Side-chain replacements in a nanobody directed at mitochondrial fission process protein 1

The target was mitochondrial fission process protein 1 from Biomphalaria, or possibly one domain of it: MDGFRIFPVRHIGHTWAINEALIEIILPEHINFCYVVTGIYVVSHAVWNGFRAPENGIIRIADTFLFDGFASVILPTLLTSSVYRLSRRAFQGIAPRTFSVYFSTGLTMLALFSLCDYIDEFVDSILDVTVRTAMAVTETVV

The starting binder was a nanobody (VHH) of 113 residues: DVQLQASGGGSVQAGGSLRLSCVASQNLSDYYVLGWYRQVPGSQRERVALILRKLILYAGSVEGRFTISRDNAKNSIYLQMNNLKPEDSAVYYCRAYDYPSYWGQGTQVTVSS

Residues are numbered sequentially along each chain, not by an antibody scheme. All structures and binding effects described here were inferred by computation, and none was observed experimentally.

The site spanned two parts of the target: a loop at P54–N56 leading into helical I59, R60 and D63, and a helical stretch from D124 to T140. The binder's CDR3 reached both, CDR2 lay near target D124 and D128, and CDR1 touched target M1, R60, D63, R132 and A136. Each variant was built on, and compared with, the best design so far, called the reference. At first this was the starting binder.

1. L50I+Y99D altered CDR2, where L50 grazed target V137, and CDR3. There Y99 lay against target I59, R60, D63 and M135, hydrogen-bonding to D63 and, through its backbone, to N56. With these replacements, the binder was predicted to bind less readily. No reliable pose emerged. Exchanging a large ring for a short acid beside target D63 was a plausible cause, although the pairing left this unproven.

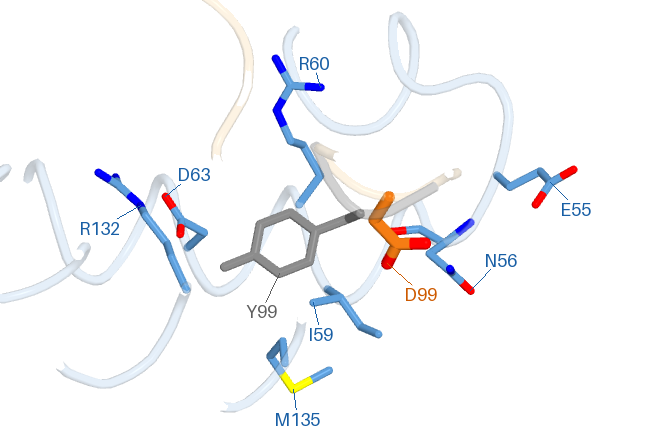
Y99D superimposed on the earlier pose near target I59, R60, D63 and M135, with the old side chain gray, the new one orange and target residues blue. Throughout, dashed lines are the polar contacts of just the one model drawn; the text counts only contacts that most of the models share.

2. R53F replaced a CDR2 arginine that formed salt bridges with target D124 and D128 while lying near the like charges of target R5 and R132. Predicted binding dropped, and the binder could not be placed with confidence. Phenylalanine cannot pair with carboxylates, a loss that probably outweighed any relief from repulsion.

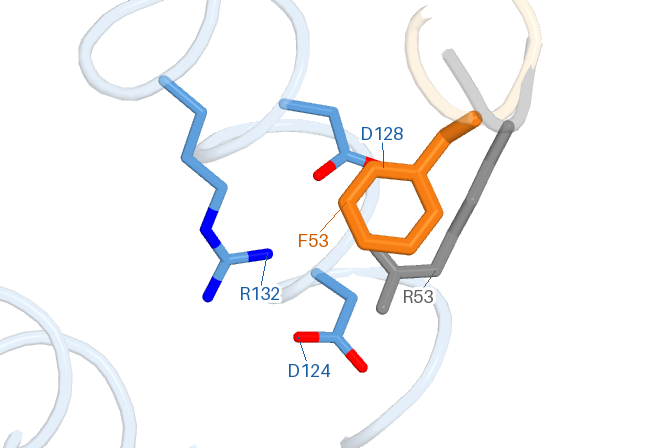
R53F superimposed on the earlier pose, with target D124, D128 and R132.

3. Y99R put a flexible cation in place of the tyrosine resting on target I59, R60, D63 and M135. The computed result was a loss relative to the reference. The pose was uncertain. Although arginine could in principle pair with target D63, it lacks the aromatic ring and would bring positive charge close to target R60 and R132.

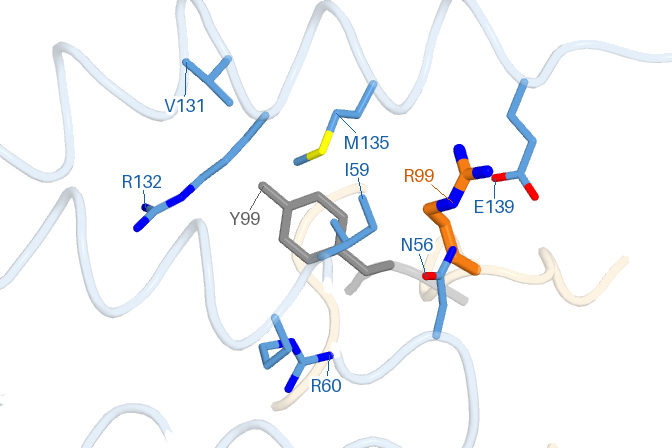
Y99R with target I59, R60, R132 and M135.

4. K54V replaced a CDR2 lysine that only brushed target S125. The model read this as a gain for binding, and the variant became the reference. Valine settled against S125, and binder D98 gained a backbone hydrogen bond to target R60, while binder Y32 lost its packing with target D63. A compact side chain probably fitted the helix surface better than a long, charged one with no partner.

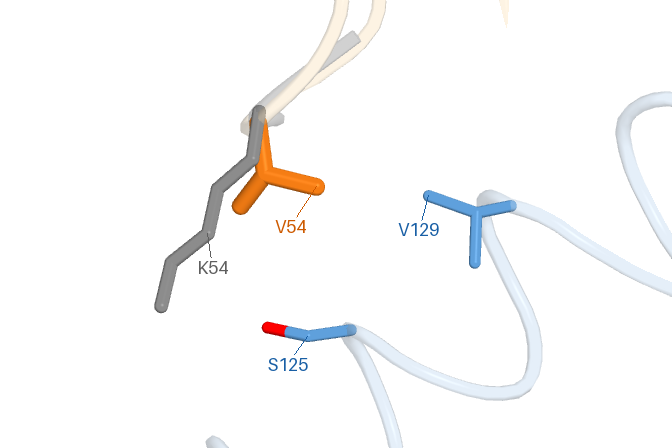
K54V with target S125 and V129.

5. L52F+R95K changed L52 in CDR2, which lay on target D128 and V129, and R95 in CDR3, which formed a salt bridge with target E139 and hydrogen-bonded to the backbone of target A136. The modelled complex was much looser than with the reference and had no dependable pose. Phenylalanine may have crowded the helix, or lysine may have failed to reproduce arginine's hydrogen bonding; the two effects could not be separated.

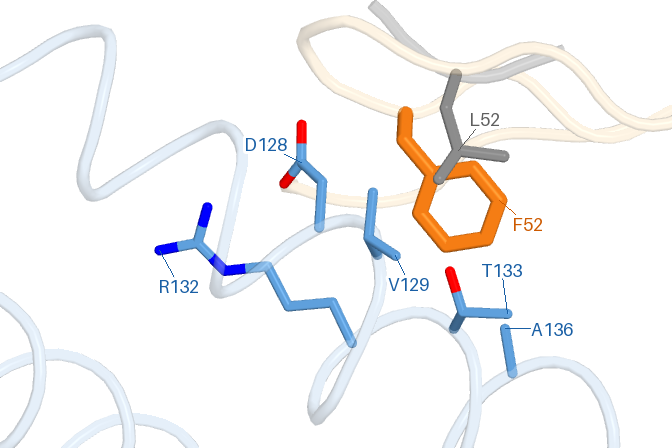
L52F with target D128, V129, R132 and T133.

6. L55V+P100D shortened a CDR2 leucine touching target V129 and replaced a CDR3 proline resting on target P54 and E55. The variant behaved in the prediction as an improved binder, and both replacements were carried forward. V55 kept the contact with V129. D100 hydrogen-bonded to target N56 and to the backbone of E55 and N56, despite the like charge of E55. Binder Y97 also gained a hydrogen bond to the backbone of target M135, and Y99 reached target R132. The new loop bonds offered a likely explanation, but neither replacement was tested alone.

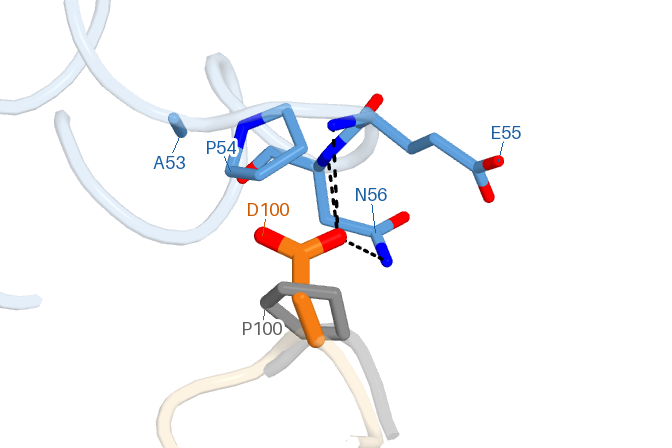
P100D with target A53, P54, E55 and N56.

7. V33F enlarged a CDR1 residue that sat against target A136. The binder was now predicted to bind far less readily. Phenylalanine still touched A136, but binder V54 left target S125 and Y97 lost its bond to the target M135 backbone. The ring was probably too bulky for this close approach to the helix.

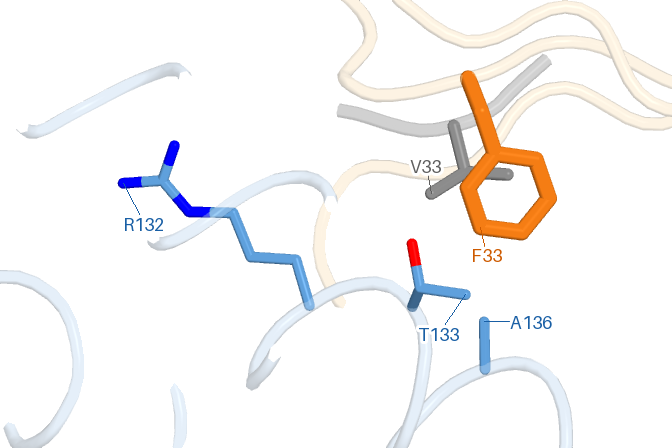
V33F with target R132, T133 and A136.

8. Y99D, on its own, removed the tyrosine whose contacts now included target R132 as well as N56, I59, R60, D63 and M135. Predicted binding fell sharply, and no trustworthy pose was found. This replacement was thus sufficient for a loss, presumably because it removed broad packing and set an acid beside target D63.

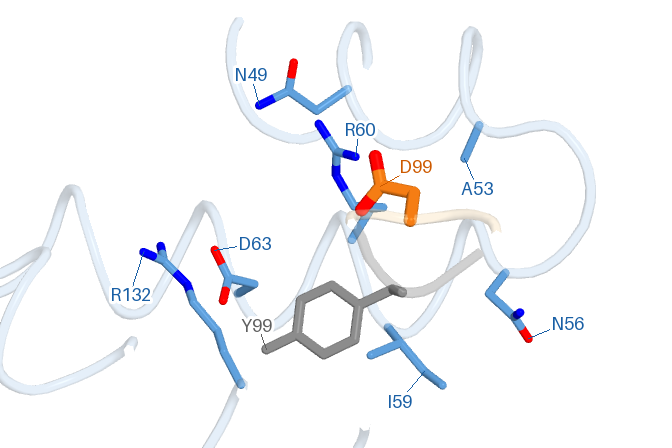
Y99D superimposed on the earlier pose, with target N56, I59, R60, D63 and R132.

9. L57I shifted the branch point of a CDR2 side chain in marginal contact with target T133. The computed result was approximate parity, and the reference was retained. Isoleucine touched T133 just as lightly, suggesting that this peripheral position contributed little. The contact of binder V54 with target S125 and the bond from Y97 to target M135 both lapsed without evident cost, so their loss alone was unlikely to explain the result for V33F.

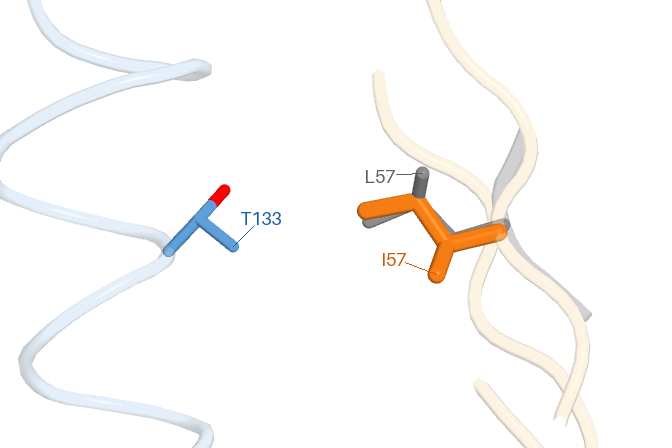
L57I with target T133.

10. D30E+D100T changed two aspartates: D30 in CDR1, hydrogen-bonded to the backbone of target M1, and D100, bonded to the target loop at E55 and N56. The pair appeared neutral for predicted binding and was not adopted. E30 kept its bond, while T100 kept the bond to the E55 backbone but lost those to N56. Binder framework residues Q39 and R45 gained hydrogen bonds to the backbone of target V142. These, or the removal of an acid beside E55, may have offset the loss.

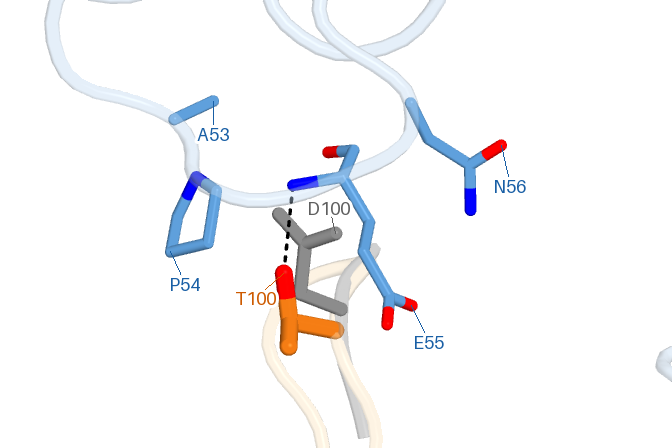
D100T with target P54, E55 and N56.

11. L52I+S101E replaced the leucine on target D128 and V129 and a CDR3 serine hydrogen-bonded to target E139. The complex was predicted to be much looser than with the reference. Its geometry was unresolved. Glutamate would be expected to repel E139, although the altered branching at binder position 52 could also have contributed.

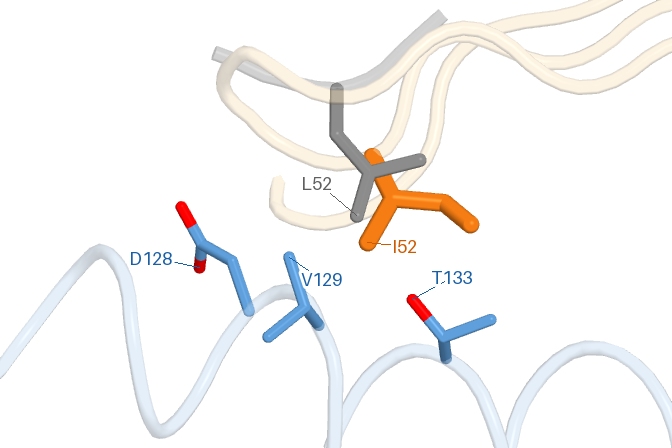
L52I superimposed on the earlier pose, with target D128, V129 and T133.

12. L52K+Y97F put a cation in place of the leucine on target D128 and V129, and removed the hydroxyl from Y97, which lay on target M135 and A136 and bonded to the M135 backbone. The variant behaved computationally as a severely compromised binder. It had no convincing pose. Lysine may have been poorly accommodated near target V129 and R132, but this variant alone could not apportion the loss.

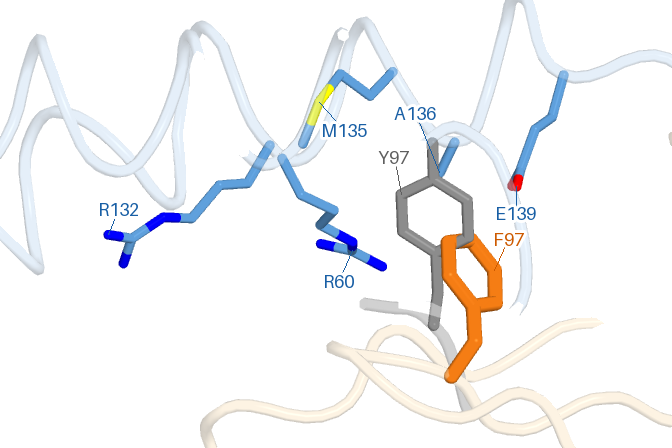
Y97F with target R132, M135, A136 and E139.

13. S101K placed a long cation where serine had hydrogen-bonded to target E139. The binder was predicted to bind much less readily. Lysine nevertheless formed a salt bridge with E139 and a hydrogen bond to the target T140 backbone, while in CDR2, L52 lost target V129 and V54 lost target S125. The longer side chain may have shifted the binder, but the contacts did not clearly explain so large a loss.

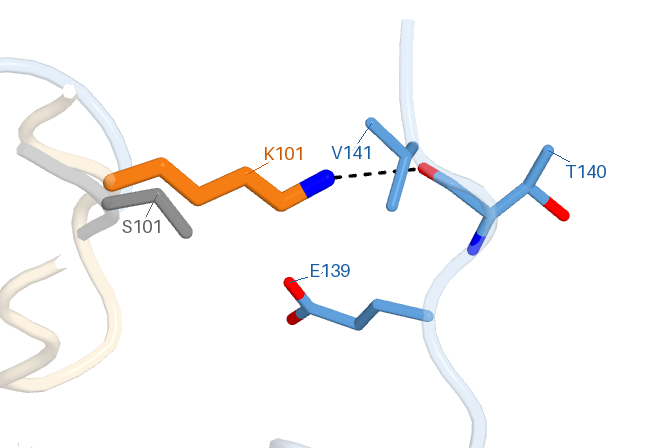
S101K with target E139, T140 and V141.

14. Y97V substituted a small, branched residue for the tyrosine covering target M135 and A136. Computed binding dropped steeply, leaving no well-defined pose. Valine probably could not span the nonpolar patch that the ring had covered.

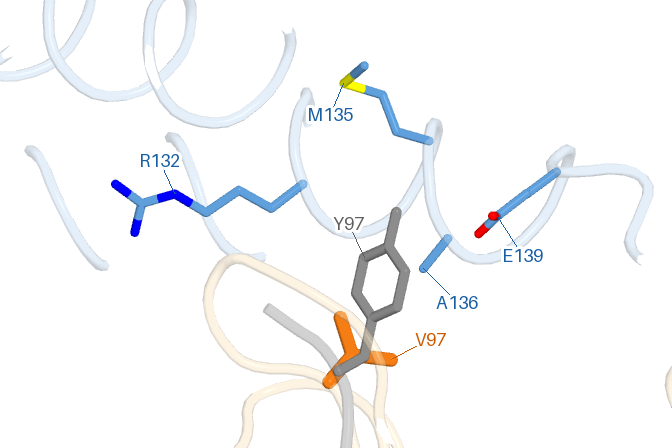
Y97V with target R132, M135, A136 and E139.

15. L52G+Y97F removed the side chain lying on target D128 and V129, together with the hydroxyl of the tyrosine on target M135 and A136. The predicted result was a gain, and this variant became the reference. G52 made no persistent contact, and F97 kept the packing without the hydrogen bond. Binder V54, Y99 and D100 gained contacts with target V129, V131 and E55, respectively, although the salt bridges from binder R53 and R95 and the contact of binder R45 with target V141 were lost. Glycine may have let CDR2 settle closer. The contrast with L52K+Y97F implicated lysine in that earlier loss, but did not establish which replacement produced this gain.

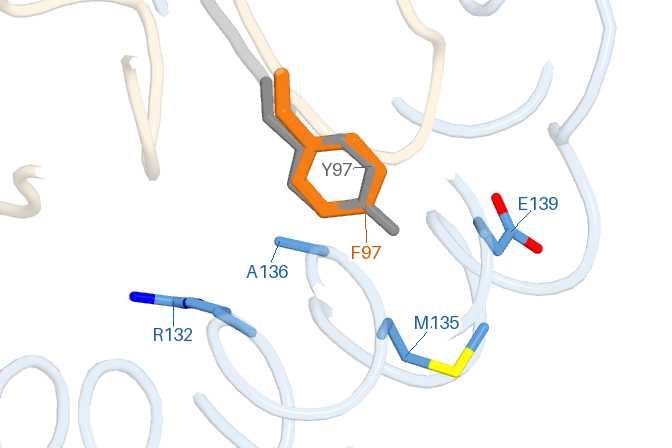
Y97F with target R132, M135, A136 and E139.

16. Y32N replaced a CDR1 tyrosine that by now rested only on target R132. The model indicated a large loss for binding. Asparagine still touched R132, and the salt bridges of binder R53 and R95 returned, but the newly acquired contacts of V54, Y99 and D100 disappeared. A ring stacked against arginine may have supported the whole arrangement in a way that a small amide could not.

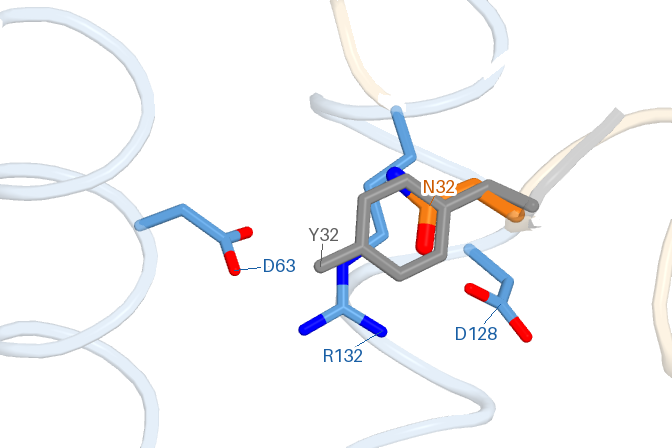
Y32N with target D63, D128 and R132.

17. Y99D was applied to the current reference, in which the tyrosine touched target I59, R60, D63, V131, R132 and M135. The modelled complex was looser than with the reference. This time a pose was obtained: aspartate kept the backbone bond to target N56 and stayed against I59, R60 and D63, but no longer reached V131, R132 or M135. Its hydrogen bond to D63 gave way to like-charge proximity, supporting the inference that both size and charge were unsuitable.

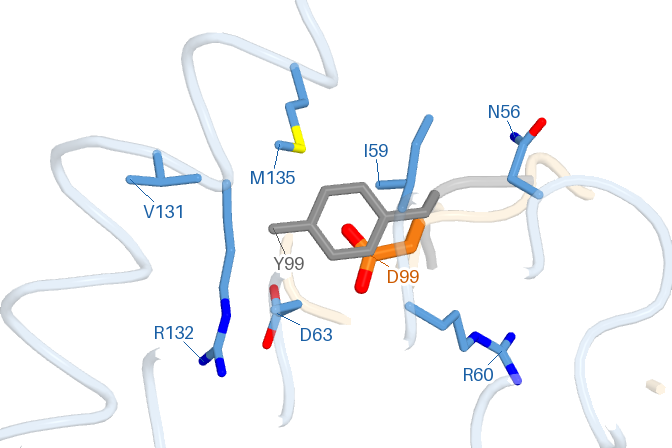
Y99D with target I59, R60, D63, V131, R132 and M135.

18. D30S+Y99L replaced D30, now only in glancing contact with target M1, and the same extensively engaged tyrosine. The variant behaved in the prediction as a compromised binder. S30 made no lasting contact. Leucine, like aspartate, fell short of target V131, R132 and M135 and could not hydrogen-bond to target D63. Hydrophobicity alone therefore seemed insufficient at position 99, although D30S may have shared in the loss.

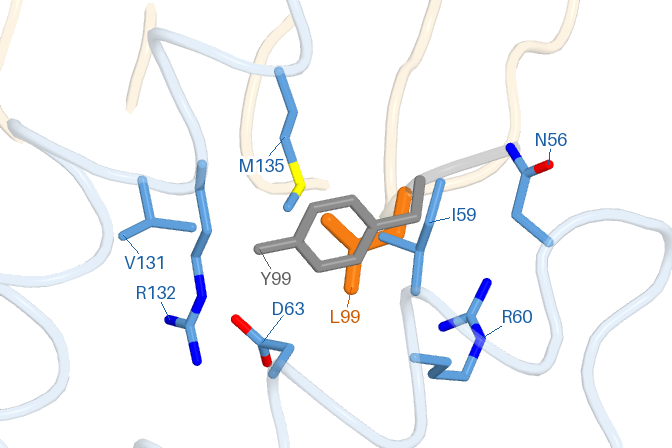
Y99L with target I59, R60, D63, V131, R132 and M135.

The best design overall was variant 15, which carried L52G+K54V+L55V+Y97F+P100D. It had a confidently modelled interface and was predicted to bind far better than the starting binder.

Its sequence was: DVQLQASGGGSVQAGGSLRLSCVASQNLSDYYVLGWYRQVPGSQRERVALIGRVVILYAGSVEGRFTISRDNAKNSIYLQMNNLKPEDSAVYYCRAFDYDSYWGQGTQVTVSS

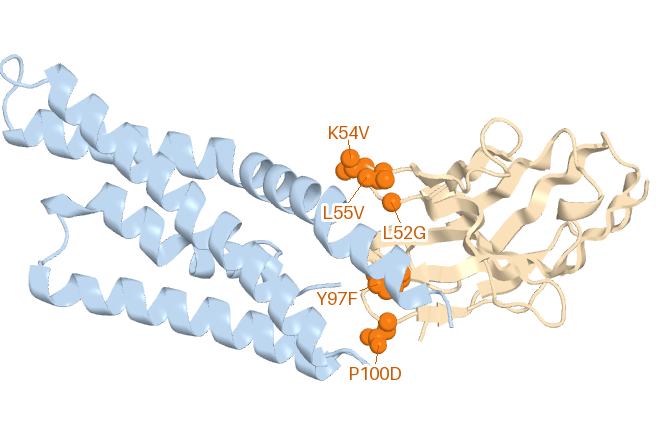
The final complex, with the target pale blue, the binder pale orange and the side chains that differ from the start as orange spheres.

The predictions favored an interface carried by aromatic residues. Tyrosine at binder position 99 bridged both parts of the site, reaching from target I59 and R60 to V131, R132 and M135 while hydrogen-bonding to D63; no alternative tried matched it. Position 97 favored a ring over target M135 and A136, with the hydroxyl dispensable, and position 32 favored tyrosine against target R132.

Around these rings, the predictions favored compact side chains facing the target helix: valine at binder position 33 against A136, valines at 54 and 55 near S125 and V129, and glycine at 52, though the replacements at 52 and 55 were tested only in combination. The target's P54–N56 loop appeared to suit a short hydrogen-bonding residue at binder position 100. The best design also kept binder R53 beside target D128, R95 bonded to the target A136 backbone, and D98 paired with target R60.

The predictions disfavored a charged or smaller residue at binder position 99, shrinking the rings at 32 and 97, phenylalanine at 33 or 53, lysine at 52, and long charged side chains at 101. Added salt bridges did not by themselves improve predicted binding, as several variants gained them and still fared worse.